Engineer: This site on the Tox-REase-5 domain-containing protein from Gordonia bronchialis mixes exposed backbone and small polar groups with hydrophobic patches and scattered charges. How does an antibody Fv satisfy them all?

The target sequence is: MIAIGAARFDGRAPDGVLVSTFSGYDPKVTSAGTFTLSWPGTGEMVQRAQTQIRATSDPIRWVFDGKRAADAAVALLRSEGITGIQVVHVPA

The starting heavy (HC) and light (LC) variable domains are: VH: EVQLLESGGGLVQPGGSLRLSCAASGFTFSSYEMSWVRQAPGKGLEWVSAIDDDGDYTYYADSVKGRFTISRDNSKNTLYLQMNSLRAEDTAVYYCVKDLSVIGASDDEYSASWGRGTTVTVSS VL: QSVLTQPPSVSEAPGQRVTIACSGSSSNIGVHSPSWYQQLPGKAPTLLIYYSNKRPSGVSDRFSGSKSGTSASLAISGLQSEDEADYYCAAPALKTDAFVFGGGTKVTVL

Predicted starting complex, target first:
Amino acid sequence: MIAIGAARFDGRAPDGVLVSTFSGYDPKVTSAGTFTLSWPGTGEMVQRAQTQIRATSDPIRWVFDGKRAADAAVALLRSEGITGIQVVHVPA
Amino acid sequence: EVQLLESGGGLVQPGGSLRLSCAASGFTFSSYEMSWVRQAPGKGLEWVSAIDDDGDYTYYADSVKGRFTISRDNSKNTLYLQMNSLRAEDTAVYYCVKDLSVIGASDDEYSASWGRGTTVTVSS
Amino acid sequence: QSVLTQPPSVSEAPGQRVTIACSGSSSNIGVHSPSWYQQLPGKAPTLLIYYSNKRPSGVSDRFSGSKSGTSASLAISGLQSEDEADYYCAAPALKTDAFVFGGGTKVTVL
Repeated sequence: MIAIGAARFDGRAPDGVLVSTFSGYDPKVTSAGTFTLSWPGTGEMVQRAQTQIRATSDPIRWVFDGKRAADAAVALLRSEGITGIQVVHVPA
Repeated sequence: EVQLLESGGGLVQPGGSLRLSCAASGFTFSSYEMSWVRQAPGKGLEWVSAIDDDGDYTYYADSVKGRFTISRDNSKNTLYLQMNSLRAEDTAVYYCVKDLSVIGASDDEYSASWGRGTTVTVSS
Repeated sequence: QSVLTQPPSVSEAPGQRVTIACSGSSSNIGVHSPSWYQQLPGKAPTLLIYYSNKRPSGVSDRFSGSKSGTSASLAISGLQSEDEADYYCAAPALKTDAFVFGGGTKVTVL
């Protein structure tokens, strides 16, 4: 756990990038490829992204163990106009 | 084109039950979150409930938790709202809504569609 | 009272511009881009604006939206009699109700 102001990260990768990890999010992605707005986790991800981007200019990576969730997260951040977070899928 | 047709409204006494249905066509029903939104006479819109695309996750407004149950049958392209322990303040037009406010970057055009509504009146 | 606050009514002459404010909080409009719905008399609501400022196909460019902080605004330019309707802002929320509406604003064309 790394704290920078209000922002929280799970750690740093060997390349120095600040990392947050997300496990088991695929079930929350619809067949249309989106997170639902009724699920509180959707808004929580957006708020976390906003807080992280505001707190540091360091590179940020979001790591998903599910590809559907990773793709939906890219779309979510884009739709909210959030840039500066790299989203990657790393199978468990 | 998307079509949503609500039915099952009517007059019921306080404490009673009703089951609303919404028949859907013109889109792949099983791919989208569905919602119920209600509007009391002369009042504004109030979100009631939502259900994800395969029915595994359901969500409710505090005002209806424990009394209302949302469900869907994707083989019949039908959304349901079971309403129990009805109160006078549940009197409203109930709208079936496709994809109420989905942030979905995969579609070229985002469009939320509403049915015409079905009226529920809870009165002694 | 509604979670999102709108003026109950606004009015202007034909051809003029009207704006409708929508005040939210850090738990709704502060997190998510708002949407706007138009409800013509006796009709179901229809989507007017999504992602704060985007219009679905078929919605006139006389309608525009914006967001600043925890507030949203809808503007209608070149006001026409067919714009007489109720207008609702809406947003997802982090509180117990996952989606919230404003109280609605009645637009009257003088």

Analyst: Every structure and outcome here is computed, with no experimental check. Numbering runs sequentially along each chain, and each design is built on and compared with the running best.

Engineer: What does LC P92L do?

Analyst: It ranks far lower, with no reliable pose. The CDR-L3 proline rests against target L37, and leucine may be too bulky there or may change the loop's shape.

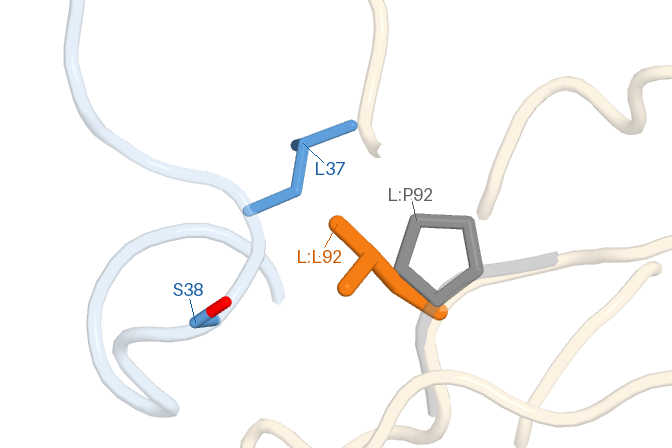
LC P92L, overlaid on the earlier pose near target L37 and S38, with the old side chain gray, the new orange and target residues blue. In every panel, a dashed line is a polar contact in that particular model; some don't hold up in repeat predictions, and the text doesn't count them.

Engineer: And LC V31I + S52R?

Analyst: A predicted gain, and the new running best. In CDR-L1, isoleucine keeps valine's packing on target V46 and Q47 and its backbone hydrogen bond to Q50, but leaves G43. In CDR-L2, arginine reaches the backbone of target E80, where serine had no lasting contact. Either swap could be responsible.

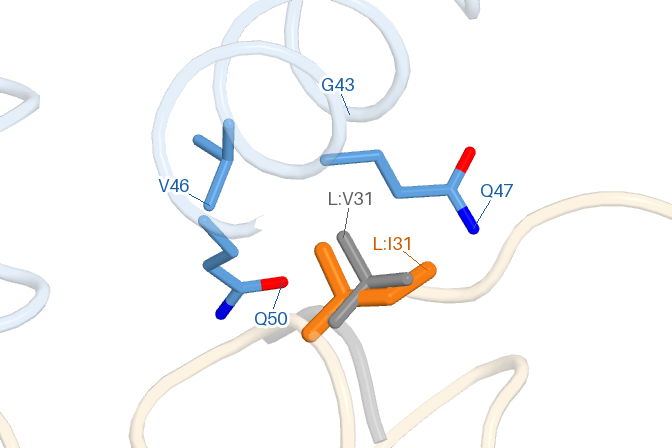
LC V31I beside target G43, V46, Q47 and Q50.

Engineer: What about HC S101R + LC G30R?

Analyst: It scores far below the running best, without a dependable pose. HC S101 lies against target L37, and LC G30's backbone bonds to target Q50. Neither spot necessarily has room for arginine.

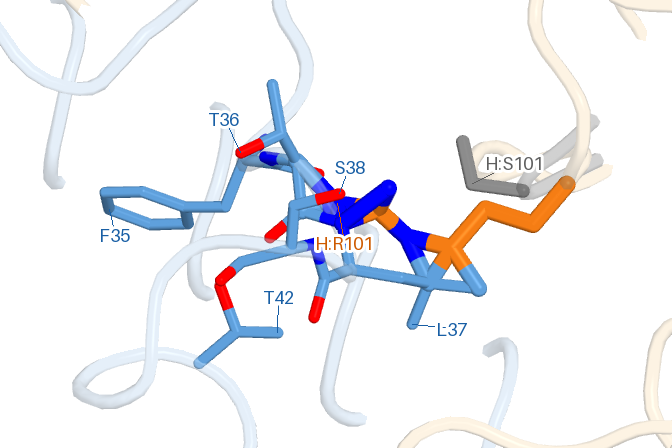
HC S101R near target T36, L37 and S38.

Engineer: LC Y51L + R52D?

Analyst: A large predicted loss, with the pose uncertain. The tyrosine that lay against target S79 is gone, and aspartate cannot donate arginine's hydrogen bond. It may also repel target E80.

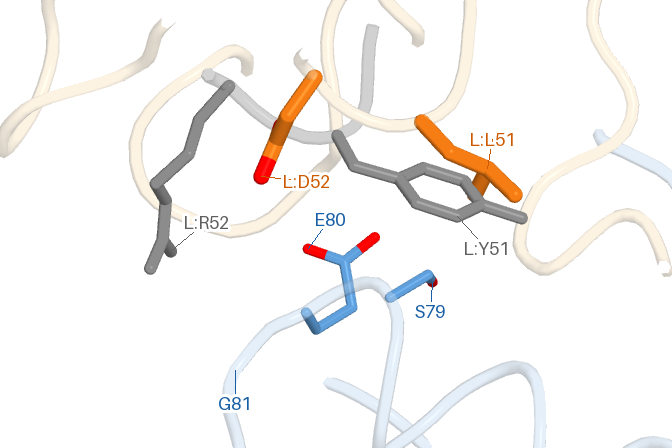
LC Y51L + R52D beside target S79, E80 and G81.

Engineer: How does HC Y57W + LC I31M fare?

Analyst: It ranks far lower, and no trustworthy pose emerges. The swaps enlarge the CDR-H2 ring against target K28 and put a longer, flexible chain by V46 and Q47. This design alone cannot separate their effects.

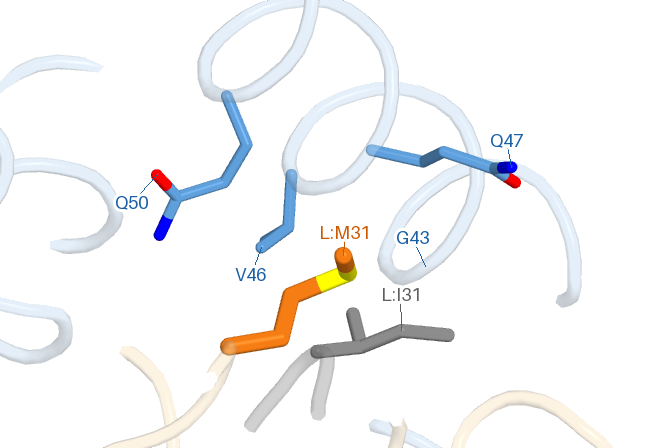
LC I31M near target V46, Q47 and Q50.

Engineer: And HC Y57W + S106M?

Analyst: About level, so neither is kept. Tryptophan packs on target K28 as tyrosine does, and methionine, like serine, only grazes target R78. Tryptophan seems tolerated, which casts suspicion on LC I31M in the previous design.

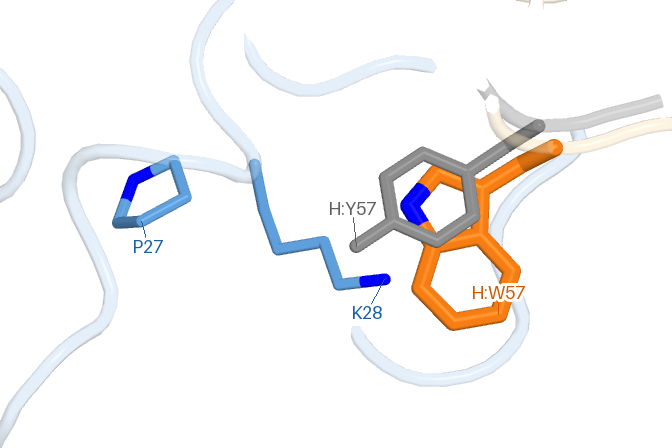
HC Y57W beside target P27 and K28.

Engineer: What does LC Y51E do alone?

Analyst: It is superior by the score and becomes the running best. Glutamate still touches target S79, so no ring is needed. LC R52 adds a bond to the target S79 backbone and HC I103 packs on target L76, though LC G30 loses its bond to target Q50. The acid may help position the neighboring arginine.

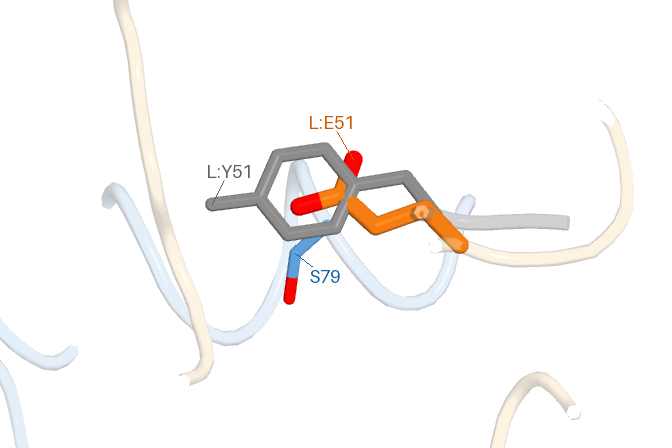
LC Y51E beside target S79.

Engineer: HC D53V + LC I31F?

Analyst: That scores far below, with no convincing pose. HC D53 touches target T30 and hydrogen-bonds to the side chain and backbone of target S31, bonds that valine's side chain cannot make. Phenylalanine may also crowd the target helix around V46.

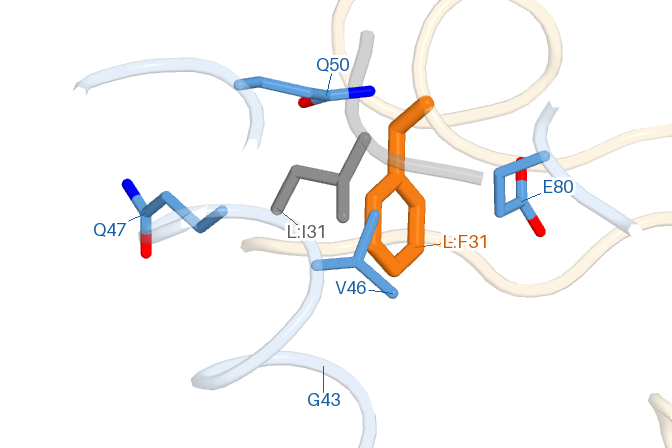
LC I31F near target V46, Q47 and Q50.

Engineer: What about HC E33V + LC S33D?

Analyst: The predicted loss is large and the pose unresolved. Valine forfeits glutamate's hydrogen bond to target S38. LC S33 bonds to target E80 through both backbone and side chain, and aspartate would set acid against acid. Both swaps may hurt.

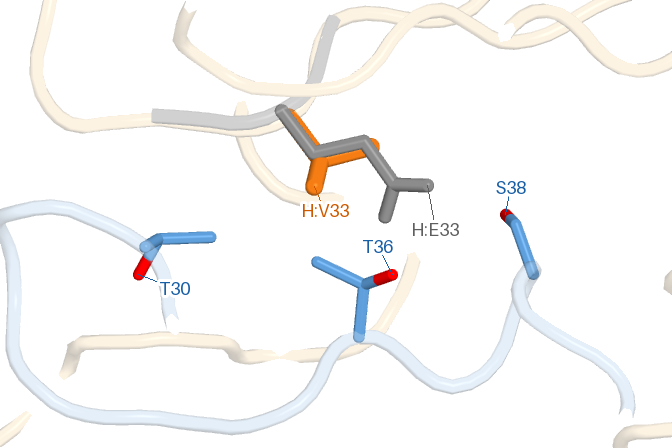
HC E33V, overlaid on the earlier pose near target T30, T36 and S38.

Engineer: HC G104F + LC R52Y?

Analyst: It ranks lower. Phenylalanine in CDR-H3 merely brushes target T34 and A75, as glycine does, so its bulk adds little contact. Tyrosine loses arginine's bonds to the backbone of target S79 and E80, a plausible cost.

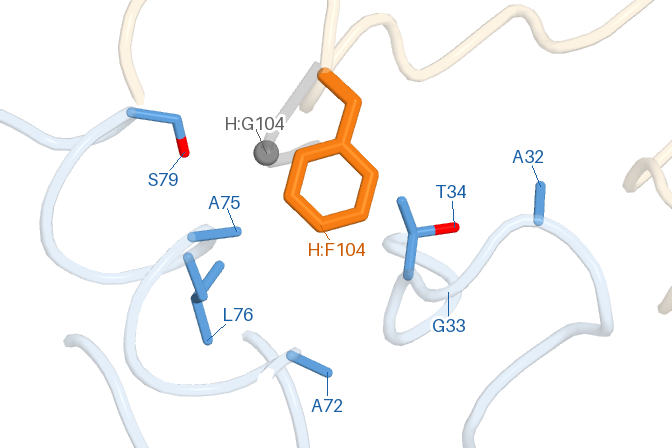
HC G104F near target T34, A75 and S79.

Engineer: And HC S31D + LC R52K?

Analyst: Inferior by the score. Aspartate stays against target S31 and adds a backbone bond to target A32, but lysine holds no stable contact, and HC I103 leaves target L76. Positive charge alone seems insufficient at LC 52, where arginine offers more reach and more donors.

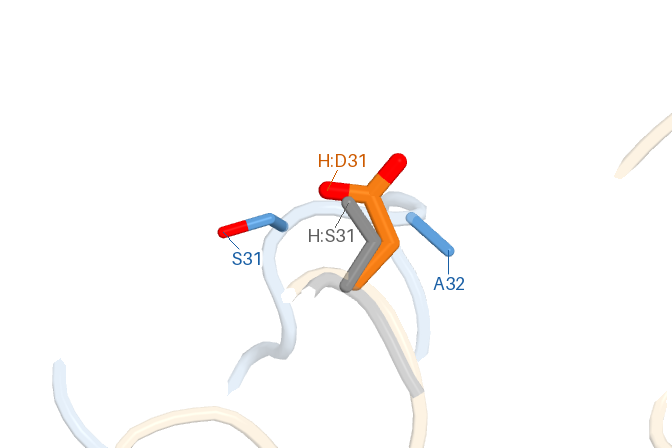
HC S31D beside target S31 and A32.

Engineer: HC S31E + E33Q?

Analyst: A predicted loss. Glutamate keeps serine's contact with target S31, and glutamine bonds to target T36 as well as S38. Other contacts form too, while HC Y32 slips off target A32. The contacts do not clearly explain the drop.

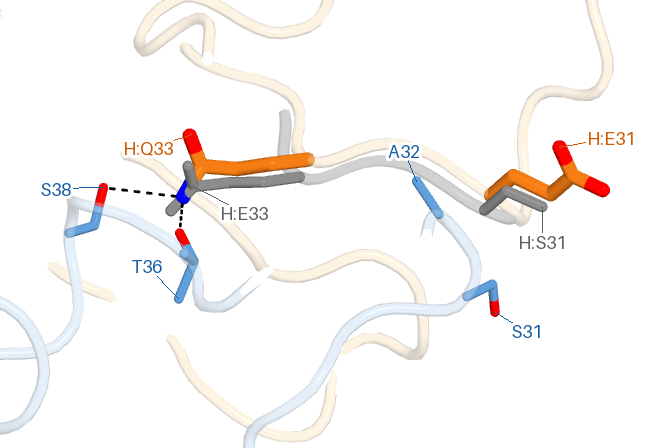
HC S31E + E33Q near target S31, A32, T36 and S38.

Engineer: What happens with LC H32F + R52F?

Analyst: It ranks far lower. LC F32 packs on target L37, G43 and V46 but gives up histidine's bond to E80, while LC F52 loses the backbone bonds to target S79 and E80. Hydrophobic contact apparently fails to replace these polar links.

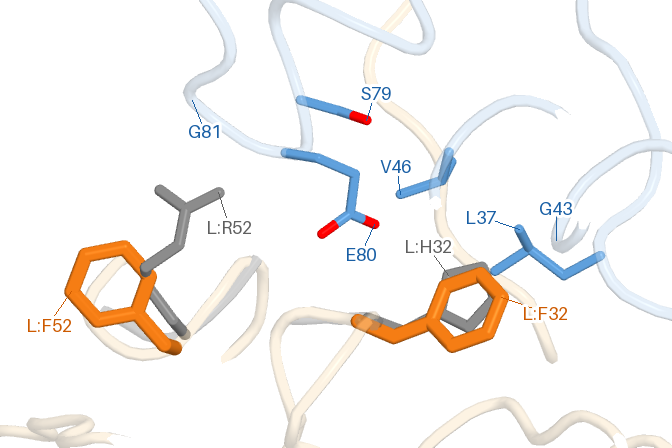
LC H32F + R52F near target L37, V46, S79 and E80.

Engineer: HC Y57R + LC P92A?

Analyst: It scores above the running best and replaces it. Arginine packs on target K28 as tyrosine did, despite their like charges, and alanine keeps proline's contact with target L37. HC S31 gains packing on target A32 and LC H32 on target E80; LC G30 regains target Q50, while LC I31 leaves Q47. Neither swap is isolated, but alanine here and leucine earlier suggest that LC 92 suits small residues.

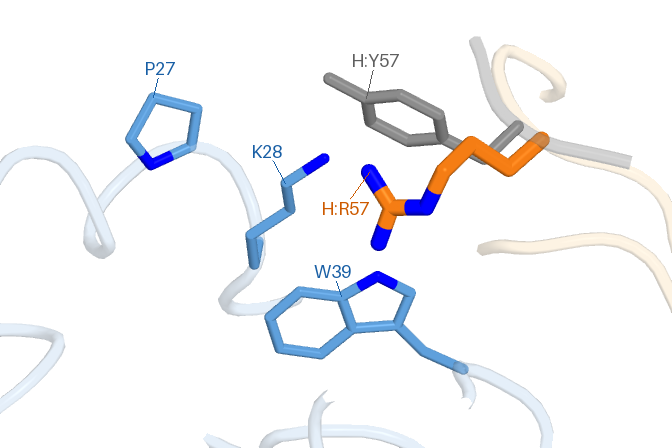
HC Y57R near target P27, K28 and W39.

Engineer: And HC Y59F + LC I31V?

Analyst: It ranks lower. Phenylalanine still packs on target S38 and W39, and valine keeps V46 and Q50 while adding G43. Only a hydroxyl and a methyl group are removed, and the contacts leave the loss unexplained.

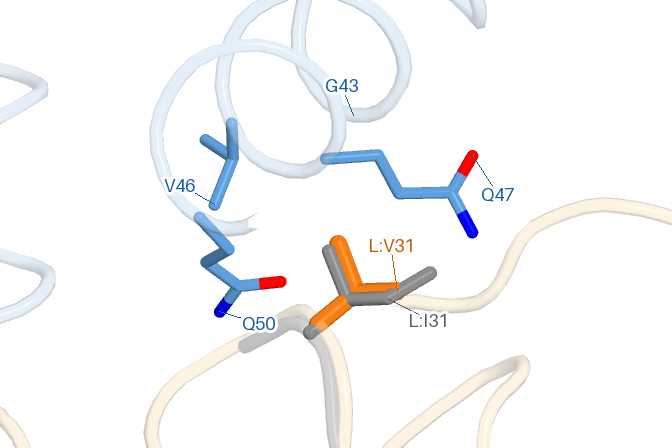
LC I31V beside target G43, V46, Q47 and Q50.

Engineer: What about HC D53S + Y59W?

Analyst: A large predicted loss. Tryptophan keeps the packing on target S38 and W39 and adds a bond to the S38 backbone, but serine scarcely reaches target S31. HC S31 also loses target A32, and HC E33 its packing on target T36. Losing aspartate's bonds probably loosens this edge, though tryptophan may contribute.

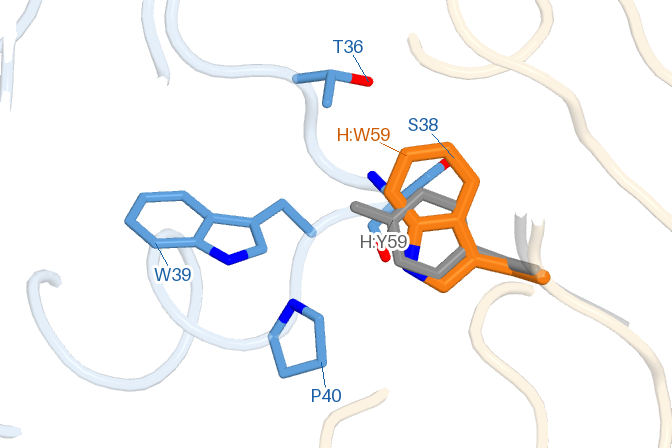
HC Y59W near target T36, S38, W39 and P40.

Engineer: Which design is best overall?

Analyst: The one carrying HC Y57R and LC V31I + Y51E + S52R + P92A. It ranks far above the start, with a confidently predicted interface.

Its sequence is: VH: EVQLLESGGGLVQPGGSLRLSCAASGFTFSSYEMSWVRQAPGKGLEWVSAIDDDGDRTYYADSVKGRFTISRDNSKNTLYLQMNSLRAEDTAVYYCVKDLSVIGASDDEYSASWGRGTTVTVSS VL: QSVLTQPPSVSEAPGQRVTIACSGSSSNIGIHSPSWYQQLPGKAPTLLIYERNKRPSGVSDRFSGSKSGTSASLAISGLQSEDEADYYCAAAALKTDAFVFGGGTKVTVL

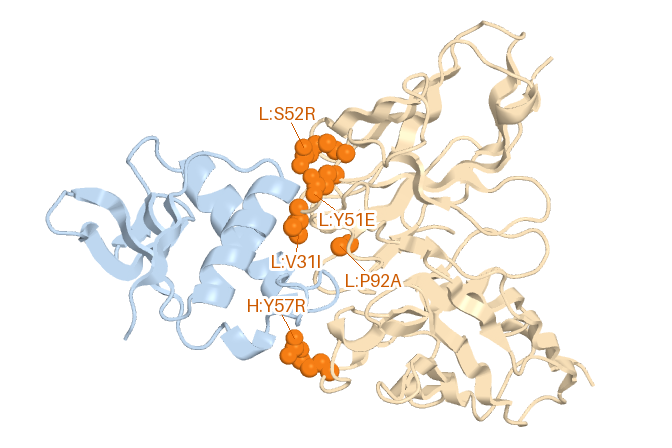
The final complex, target pale blue and binder pale orange, with changed side chains as orange spheres.

Engineer: So what does this target want from a binder?

Analyst: The predictions favor polar anchors around a closely fitted center. HC D53 bonds to target S31, and HC E33 to target T36 and S38. LC H32 and S33 donate bonds to target E80, while LC R52, beside E51, reaches the target S79 backbone.

Between these anchors, target L37 is met by small HC S101 and LC A92 and by hydrophobic HC I103. Branched LC I31 suits target V46, and aromatic HC Y59 covers target S38 and W39. HC 57 appears more permissive.

The predictions argue against leucine at LC 92 and, less certainly because those swaps come in pairs, against bulk at HC 101 or LC 30, longer side chains at LC 31, acids facing target E80, and trading polar anchors for hydrophobic groups.